# Editing a helical minibinder against a glyoxalase superfamily protein

A tryptophan toward the end of the target chain offers a binder both a broad aromatic face and a hydrogen-bond donor. It belongs to a glyoxalase/bleomycin resistance protein/dioxygenase superfamily protein from Actinomycetes, approached here with a 78-residue, two-helix minibinder.

Target sequence: MSGLEVLGVCHLGLAVPDIAEFRRSWGPLLGVGDWFEADITQPAGAVTLFGEPTGEATSRVAFGRFGDTALELVEPRTGETRTSRWLAAHGPGIHHVCVWVPSVPDALAALPPGAQVSYAPTSLCTATPPGPGDFWAYVEVAGARVPWCVELMDVRAVDTVRARFGDHLRYPS

Starting binder: SDVEAFIAALEELLEDVRRSMEAVKEYMEEVAEEAASSSSDDDDDNGDYNDILNLLELIYEFLEAIERQIEEAIEKLQ

Structure prediction before any mutation:
């Protein structure tokens, strides 16, 4: 077996220019009544974009649940992220699907040909052990057979993720 | 009206979801064809194809669930 095992889908991610506008227009209609919002700051050098360390970047995220699904809104604010580059190129819409894996480092080592890391904590590209926030990575297939990224999320961080986001995400059984 | 605007926004999202589902389905077909045309009996290559297909199936099913939720929301507004 290859090393890429998927334990379940966590959420659908949308790139949006303005979380408040989306929540006003679509959130009540989708049945999402309880959003969890947070500011994300990624210091200079903390993440890579297609293998290159980036400068400082900030974003706001909102997680909301409707039925058996979960939605993340990502609003890039300053600096360059995969989401800001994607939003500039494509406009608002589906940006990623997030899945749980047993180990992000193992999944990245086992990527099939044609897939690459597009956005990830820098520690996952070096011999440095991951820090407490280094439980995710975005991967993409060259040639864009699907129009968006797959985000990998490490199930070993599930207790940390659940403590922060609660019932706003889907978790593996 | 506000209701008409909400329906239009939901229909736009629904179309984006449906395009994503079709793209996933087309990629699944391509991977399955590559797996079948690989005559390698050696096979670690078959495990790689199966992992990709399993991932795509899970994503497709999740997108179907989102499609149903959006359809239900639109139906309730009509």
């Amino acid at each position: 077996m290859s090393g890429l095992e998927v334990l379940g889908v966590c959420h659908l991610g949308l790139a949006v220019p303005d979380i408040a506008e989306f929540r006003r227009s679509w959130g009540p209609l989708l049945g999402v009544g309880d959003w969890f919002e947070a500011d994300i700051t990624q210091p200079a050098g903390a993440v890579t974009l297609f293998g290159e360390p980036t400068g400082e970047a900030t974003s706001r995220v909102a997680f909301g649940r409707f039925g058996d699904t979960a939605l993340e809104l990502v609003e890039p604010r300053t600096g360059e992220t995969r989401t800001s580059r994607w939003l500039a190129a494509h406009g608002p819409g589906i940006h990623h699907v997030c899945v749980w894996v047993p180990s992000v480092p193992d999944a990245l080592a086992a990527l099939p040909p044609g897939a690459q890391v597009s956005y990830a904590p820098t520690s996952l590209c070096t011999a440095t052990p991951p820090g407490p926030g280094d439980f995710w990575a975005y991967v993409e297939v060259a040639g864009a057979r699907v129009p968006w990224c797959v985000e990998l999320m490490d199930v070993r961080a599930v207790d940390t993720v659940r403590a922060r986001f609660g019932d706003h995400l889907r978790y593996p059984s | 009206s506000d209701v008409e605007a909400f329906i239009a926004a939901l229909e736009e999202l629904l179309e984006d979801v449906r395009r994503s589902m079709e793209a996933v389905k087309e990629y699944m077909e391509e991977v399955a064809e590559e797996a079948a045309s690989s005559s390698s009996d050696d096979d670690d290559d078959n495990g790689d194809y199966n992992d990709i297909l399993n991932l795509l199936e899970l994503i497709y099913e999740f997108l179907e669930a989102i499609e149903r939720q959006i359809e239900e929301a639109i139906e309730k507004l009509q």

All structures and binding outcomes below are computational estimates, and none has been measured. Initially, the binder's first helix runs from target Trp26, Leu29 and Leu30 past Ile94 to that tryptophan, Trp148. The second covers a largely nonpolar surface that includes target Val6, Leu12, Phe66 and Val97. Each mutant is built on and compared with the baseline, the best design up to that point.

## L63S+L77I

L63S+L77I is predicted to impair binding. In the second helix, binder Leu63 grazes target Leu12 and Trp148, and binder Leu77 rests on target Leu29. Serine removes nonpolar surface and isoleucine is less favorable in a helix, but the mutant cannot be placed reliably, so these explanations are tentative.

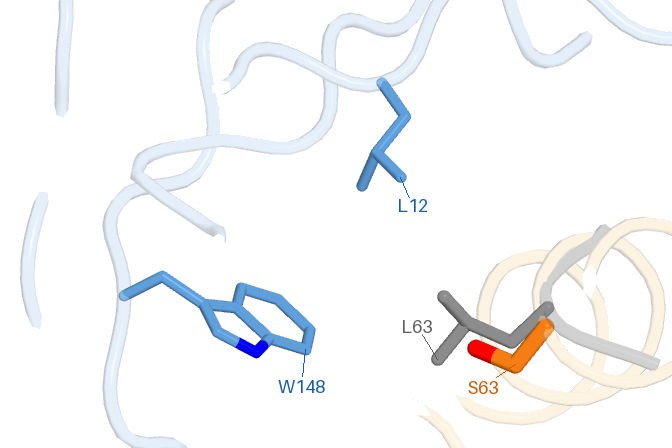
L63S is overlaid on the baseline pose near target Leu12 and Trp148, with the old side chain gray, the new one orange and target residues blue. Here and below, any dashes link polar atoms that lie close in one sampled model; a bond that most other predictions lack is treated as absent in the text.

## D51G+F62L

D51G+F62L comes out behind in the prediction. Binder Asp51 lies against target Leu4, while binder Phe62 sits among target Val9, His11, Leu12 and Thr69. No dependable pose emerges. Leucine may underfill the ring's space, and glycine may loosen the second helix.

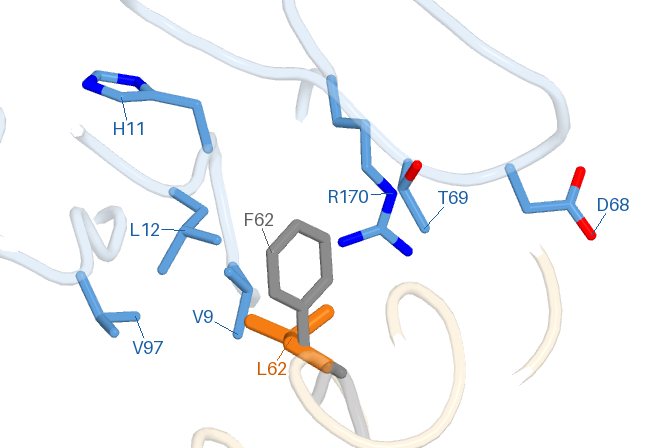
F62L is overlaid on the baseline pose near target Val9, His11, Leu12 and Thr69.

## I59K+F62W

The I59K+F62W mutant is expected to be a weaker binder. Binder Ile59 contacts target Val97 and Trp148, a poor setting for a lysine's charge, and tryptophan may be too bulky for the space at binder position 62. With the pose uncertain, either edit could be responsible.

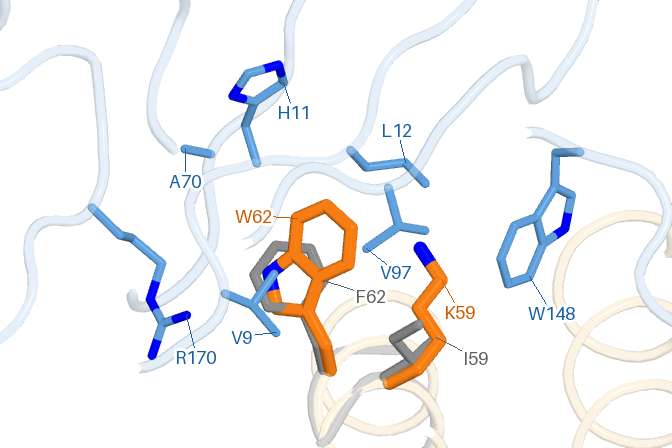
F62W and I59K are overlaid on the baseline pose near target Val9, Leu12, Val97 and Trp148.

## L63K+I66M

L63K+I66M is expected to hurt. Binder Ile66 fits against target Leu12, Phe66 and Thr69. Methionine replaces its compact shape with a flexible chain, while lysine brings charge near target Leu12 and Trp148. Both could disturb packing, although the model gives no firm placement.

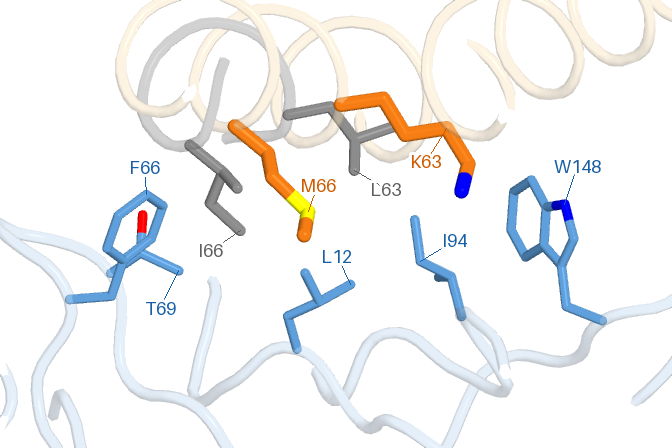
I66M and L63K are shown with target Leu12, Phe66, Thr69 and Trp148.

## F6W+I52V

F6W+I52V leaves predicted binding about the same. Binder Trp6 meets target Leu29 as phenylalanine does, and binder Val52 keeps the isoleucine's contact with target Pro112. Neither gains a partner, which suggests some tolerance of size at these positions.

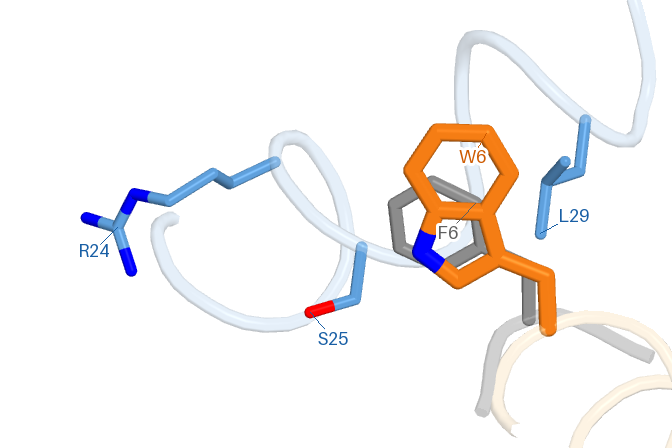
F6W is shown with target Arg24, Ser25 and Leu29.

## L13A+L55I

The prediction puts L13A+L55I behind the baseline. Binder Leu13 touches target Leu30, and binder Leu55 nestles among target Val6, Val99 and Val150. Alanine shortens the first side chain and isoleucine moves the branch point of the second. Poorer packing is plausible, but there is no trustworthy pose to confirm it.

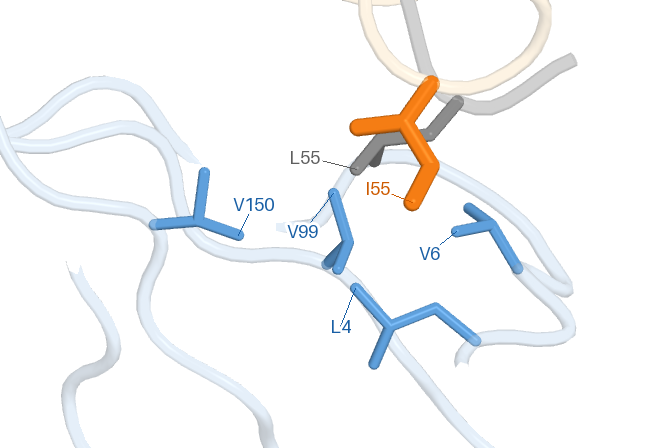
L55I is shown with target Leu4, Val6, Val99 and Val150.

## L13F+D48R

L13F+D48R is predicted to improve binding greatly. Where binder Leu13 reaches only target Leu30, phenylalanine also reaches Leu12, Leu14 and Trp26. Binder position 48 trades a glancing contact with target Ser2 for one with Ala110, and binder Leu58 picks up target Gly8. Better filling of a hydrophobic recess is the likelier explanation, though the charge reversal may contribute. Both edits enter the baseline.

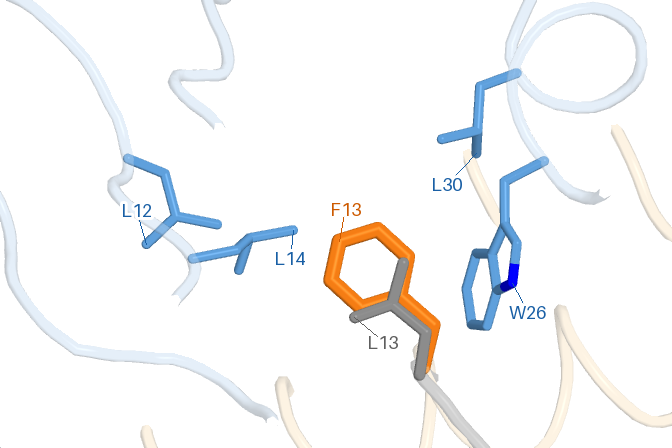
L13F is shown with target Leu12, Leu14, Trp26 and Leu30.

## S20H+Q69K

S20H+Q69K comes out far behind in the prediction. Binder Ser20 hydrogen-bonds to target Trp148. Histidine instead bonds to the target Pro147 backbone while lying against Ile94 and Trp148. Binder Lys69 still touches target Phe66 but lacks the glutamine's bond to its backbone. Binder Phe13 also shifts from target Leu12 toward Ile94, so the cost may combine lost hydrogen bonds with a reseated first helix.

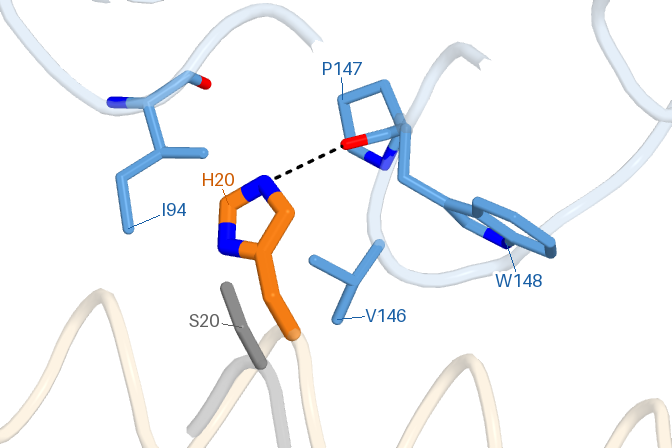
S20H is shown with target Ile94, Val146, Pro147 and Trp148.

## S20H+E30D

S20H+E30D is expected to hurt considerably. Binder Glu30 forms a salt bridge with target Arg145, which the shorter aspartate may struggle to reach, and the serine that bonds to target Trp148 is replaced as well. The mutant's position is unresolved, leaving the cause open.

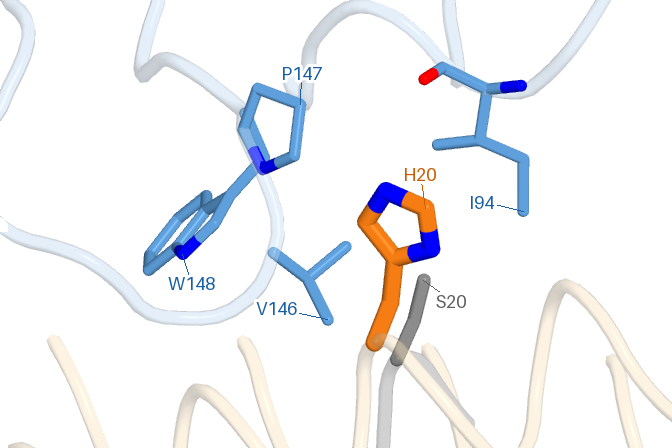
S20H appears beside target Ile94, Pro147 and Trp148.

## S20H+S38I

The S20H+S38I mutant is expected to be a weaker binder. Binder position 38 lies in the connecting loop and makes no lasting target contact with either side chain. Binder His20 again bonds to the target Pro147 backbone, and the salt bridge from binder Glu30 to target Arg145 disappears. Histidine thus seems a poor fit in this baseline, although an indirect loop effect is possible.

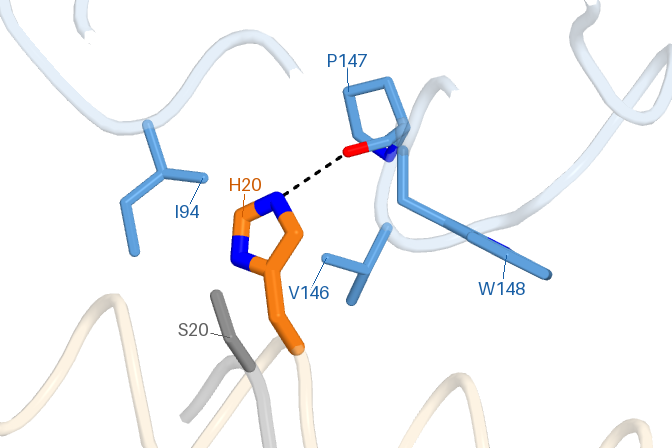
Target Ile94, Val146, Pro147 and Trp148 are drawn with S20H.

## I70L+A73L

I70L+A73L is predicted to impair binding. Binder position 70 keeps its contact with target Phe66. Binder Ala73 only brushes target Leu29, whereas leucine presses on both Leu29 and Leu30, and binder Leu10 loses those same partners. The added bulk may displace existing packing, a cost apparently not offset by a new bond from binder Gln69 to the target Asp68 backbone.

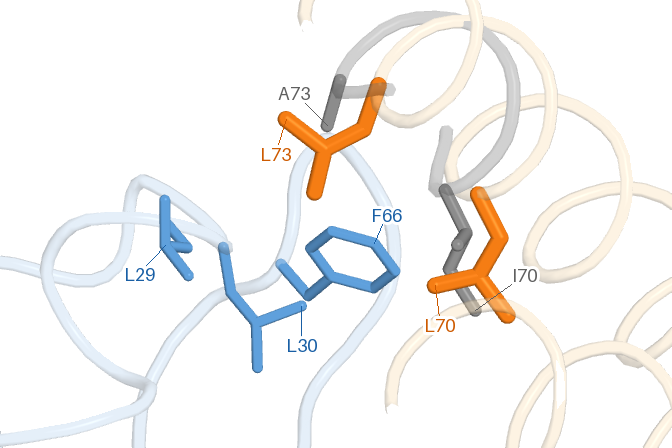
I70L and A73L are shown with target Leu29, Leu30 and Phe66.

## Y27S+I52M

Y27S+I52M comes out ahead in the prediction. Binder Tyr27 lies on target Val141 and Val146. Serine keeps Val141 and hydrogen-bonds to both Trp148 and the Ala142 backbone. Binder Met52 extends beyond target Pro112 to Leu4 and Val141, and binder Glu26 engages target Ala144 and the Arg145 backbone. The smaller residue may let this target loop settle closer while methionine fills nearby space. Both edits are carried forward.

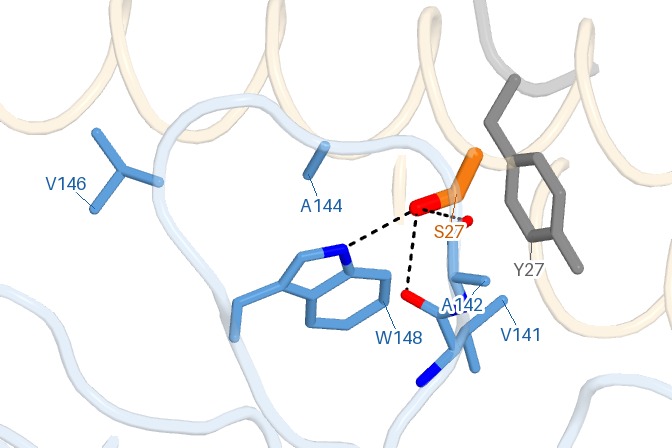
Y27S is shown with target Val141, Ala142, Val146 and Trp148.

## S27I+F62A

S27I+F62A is expected to be a much weaker binder than the baseline. Binder Ile27 touches target Ala142 but cannot make the serine's side-chain hydrogen bonds. Binder Ala62 just reaches target Val9, giving up the phenylalanine's contacts with Leu12, Thr69 and Val97. Either loss could matter, and the return of the salt bridge between binder Glu30 and target Arg145 does not appear to compensate.

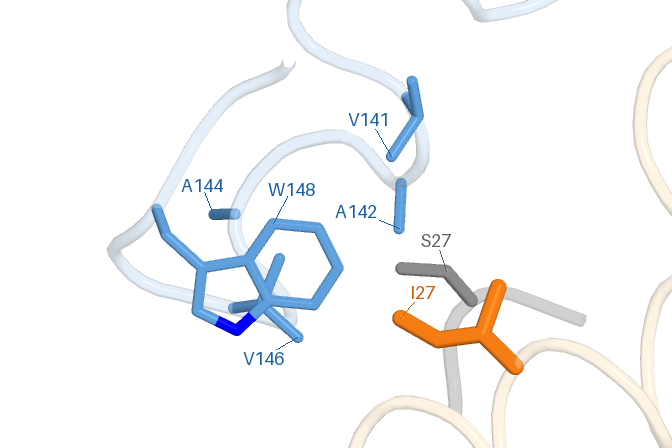
S27I is shown with target Val141, Ala142, Ala144 and Trp148.

## F13M+M52I

F13M+M52I is predicted to impair binding severely. Binder Met13 retains target Trp26 and Leu30 but exchanges Phe66 for Phe22. Binder Ile52 retreats to target Pro112 alone, and binder Glu26 loses its hold on target Ala144 and the Arg145 backbone. The result fits a preference for a rigid ring at 13 and longer reach at 52, without separating the two.

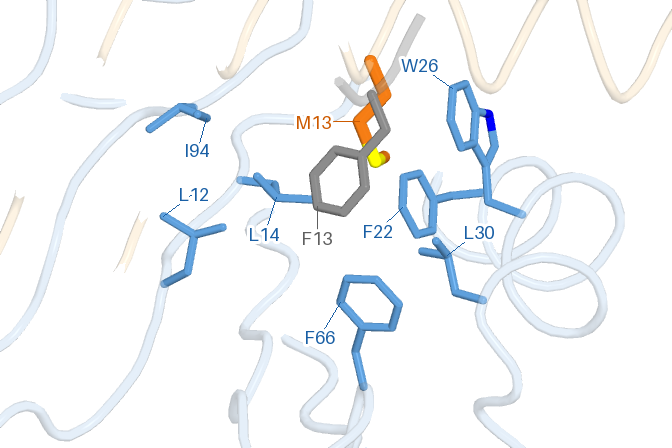
F13M is shown with target Phe22, Trp26, Leu30 and Phe66.

## D51P+L63M

D51P+L63M falls far behind in the prediction. Binder Pro51 stays against target Leu4 but loses the aspartate's hydrogen bond to Ser2, and proline may distort the second helix. Binder Met63 gains target Trp148, in place of the leucine's faint contact with Leu12. Binder Glu26 again loses target Ala144 and the Arg145 backbone, suggesting a disturbance that spreads across both helices.

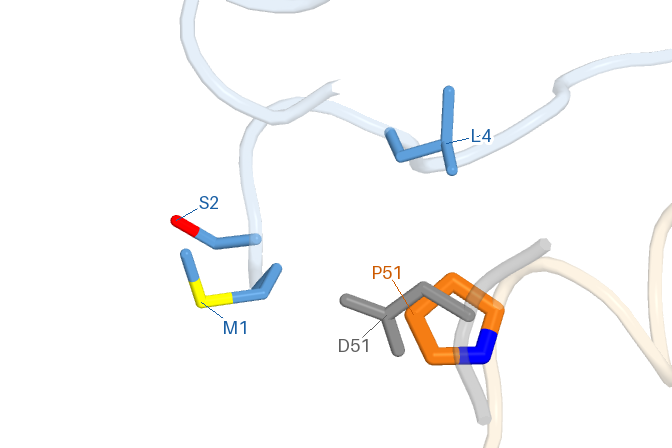
D51P is shown with target Met1, Ser2 and Leu4.

## E26A+M52R

E26A+M52R is expected to hurt substantially. Alanine cannot sustain the salt bridge from binder Glu26 to target Arg145. Arginine at binder position 52 introduces charge where methionine lies among nonpolar target Leu4, Pro112 and Val141. Both are plausible liabilities, but no convincing bound arrangement is available to judge them.

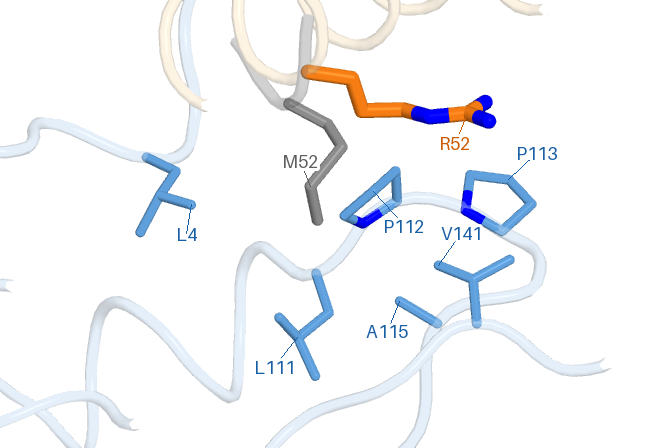
M52R is shown with target Leu4, Leu111, Pro112 and Val141.

## F6K+S20H

F6K+S20H is expected to help. Binder Lys6 preserves the phenylalanine's contact with target Leu29. In this baseline binder Ser20 merely touches target Ile94, whereas histidine bonds to its backbone and also lies against Trp148. Binder Asp16 gains a bond to the Ile94 backbone too, though binder Ser27 loses its bond to target Ala142.

The earlier His20 mutants carry tyrosine at 27, and their resolved poses direct histidine toward target Pro147. With binder Ser27 now bonding to target Trp148, histidine may be free to fit differently, although Met52 or Lys6 could also be involved. Both edits join the baseline.

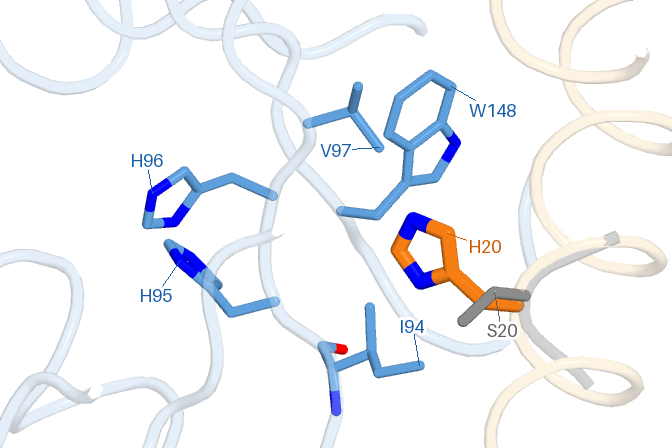
S20H is shown with target Ile94, His95, His96, Val97 and Trp148.

## E30S+M52F

E30S+M52F makes no clear difference in the prediction, so the baseline stands. Binder Phe52 keeps the methionine's partners and adds target Leu111 and Ala115. Binder Ser30 only skims target Ala142 and Gly143, which glutamate contacts more fully, and binder Asp16 loses target Gly93. The gains and losses may cancel, or both may be minor.

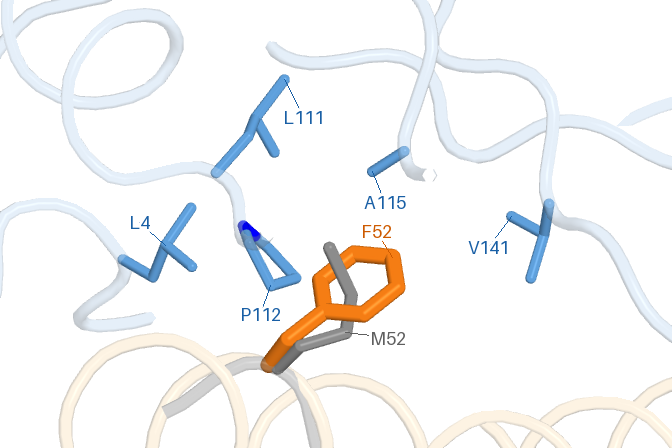
M52F is shown with target Leu4, Leu111, Pro112, Ala115 and Val141.

## The resulting design and the target's preferences

The best design carries F6K+L13F+S20H+Y27S+D48R+I52M. It has a confidently modelled interface and is predicted to bind far better than the starting design.

Final binder: SDVEAKIAALEEFLEDVRRHMEAVKESMEEVAEEAASSSSDDDDDNGRYNDMLNLLELIYEFLEAIERQIEEAIEKLQ

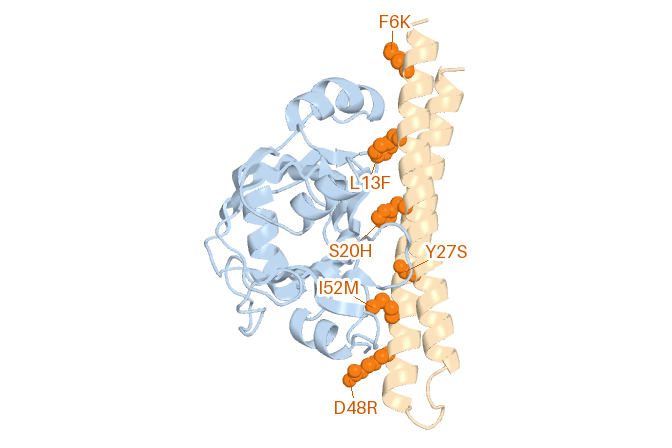
The final complex shows the target in pale blue and the binder in pale orange, with side chains that differ from the start as orange spheres.

Because the edits come in pairs, individual preferences remain inferences. The predictions favor a hydrophobic face on the second helix, with binder Leu55, Ile59, Phe62 and Ile66 covering target Val6, Val150, Val97, Leu12 and Phe66. They also favor an aromatic ring at binder position 13, near target Leu30, and a long nonpolar side chain at 52, between target Leu4, Pro112 and Val141. Binder Arg48 lies along target Ala110 to Pro112, while binder position 6 accepts varied side chains.

Around target Trp148, the favored arrangement is more polar. A small serine at binder position 27 bonds to the tryptophan, and binder Glu26 pairs with target Arg145. Binder Asp16 and His20 engage the target Ile94 backbone, although histidine is favored only in the later baseline and alongside Lys6.

The predictions argue against charge at binder positions 52, 59 and 63, resizing Phe62, glycine or proline at 51, and extra bulk at 27 or 73. Additional contacts appear most useful when they leave the existing packing and hydrogen bonds largely in place.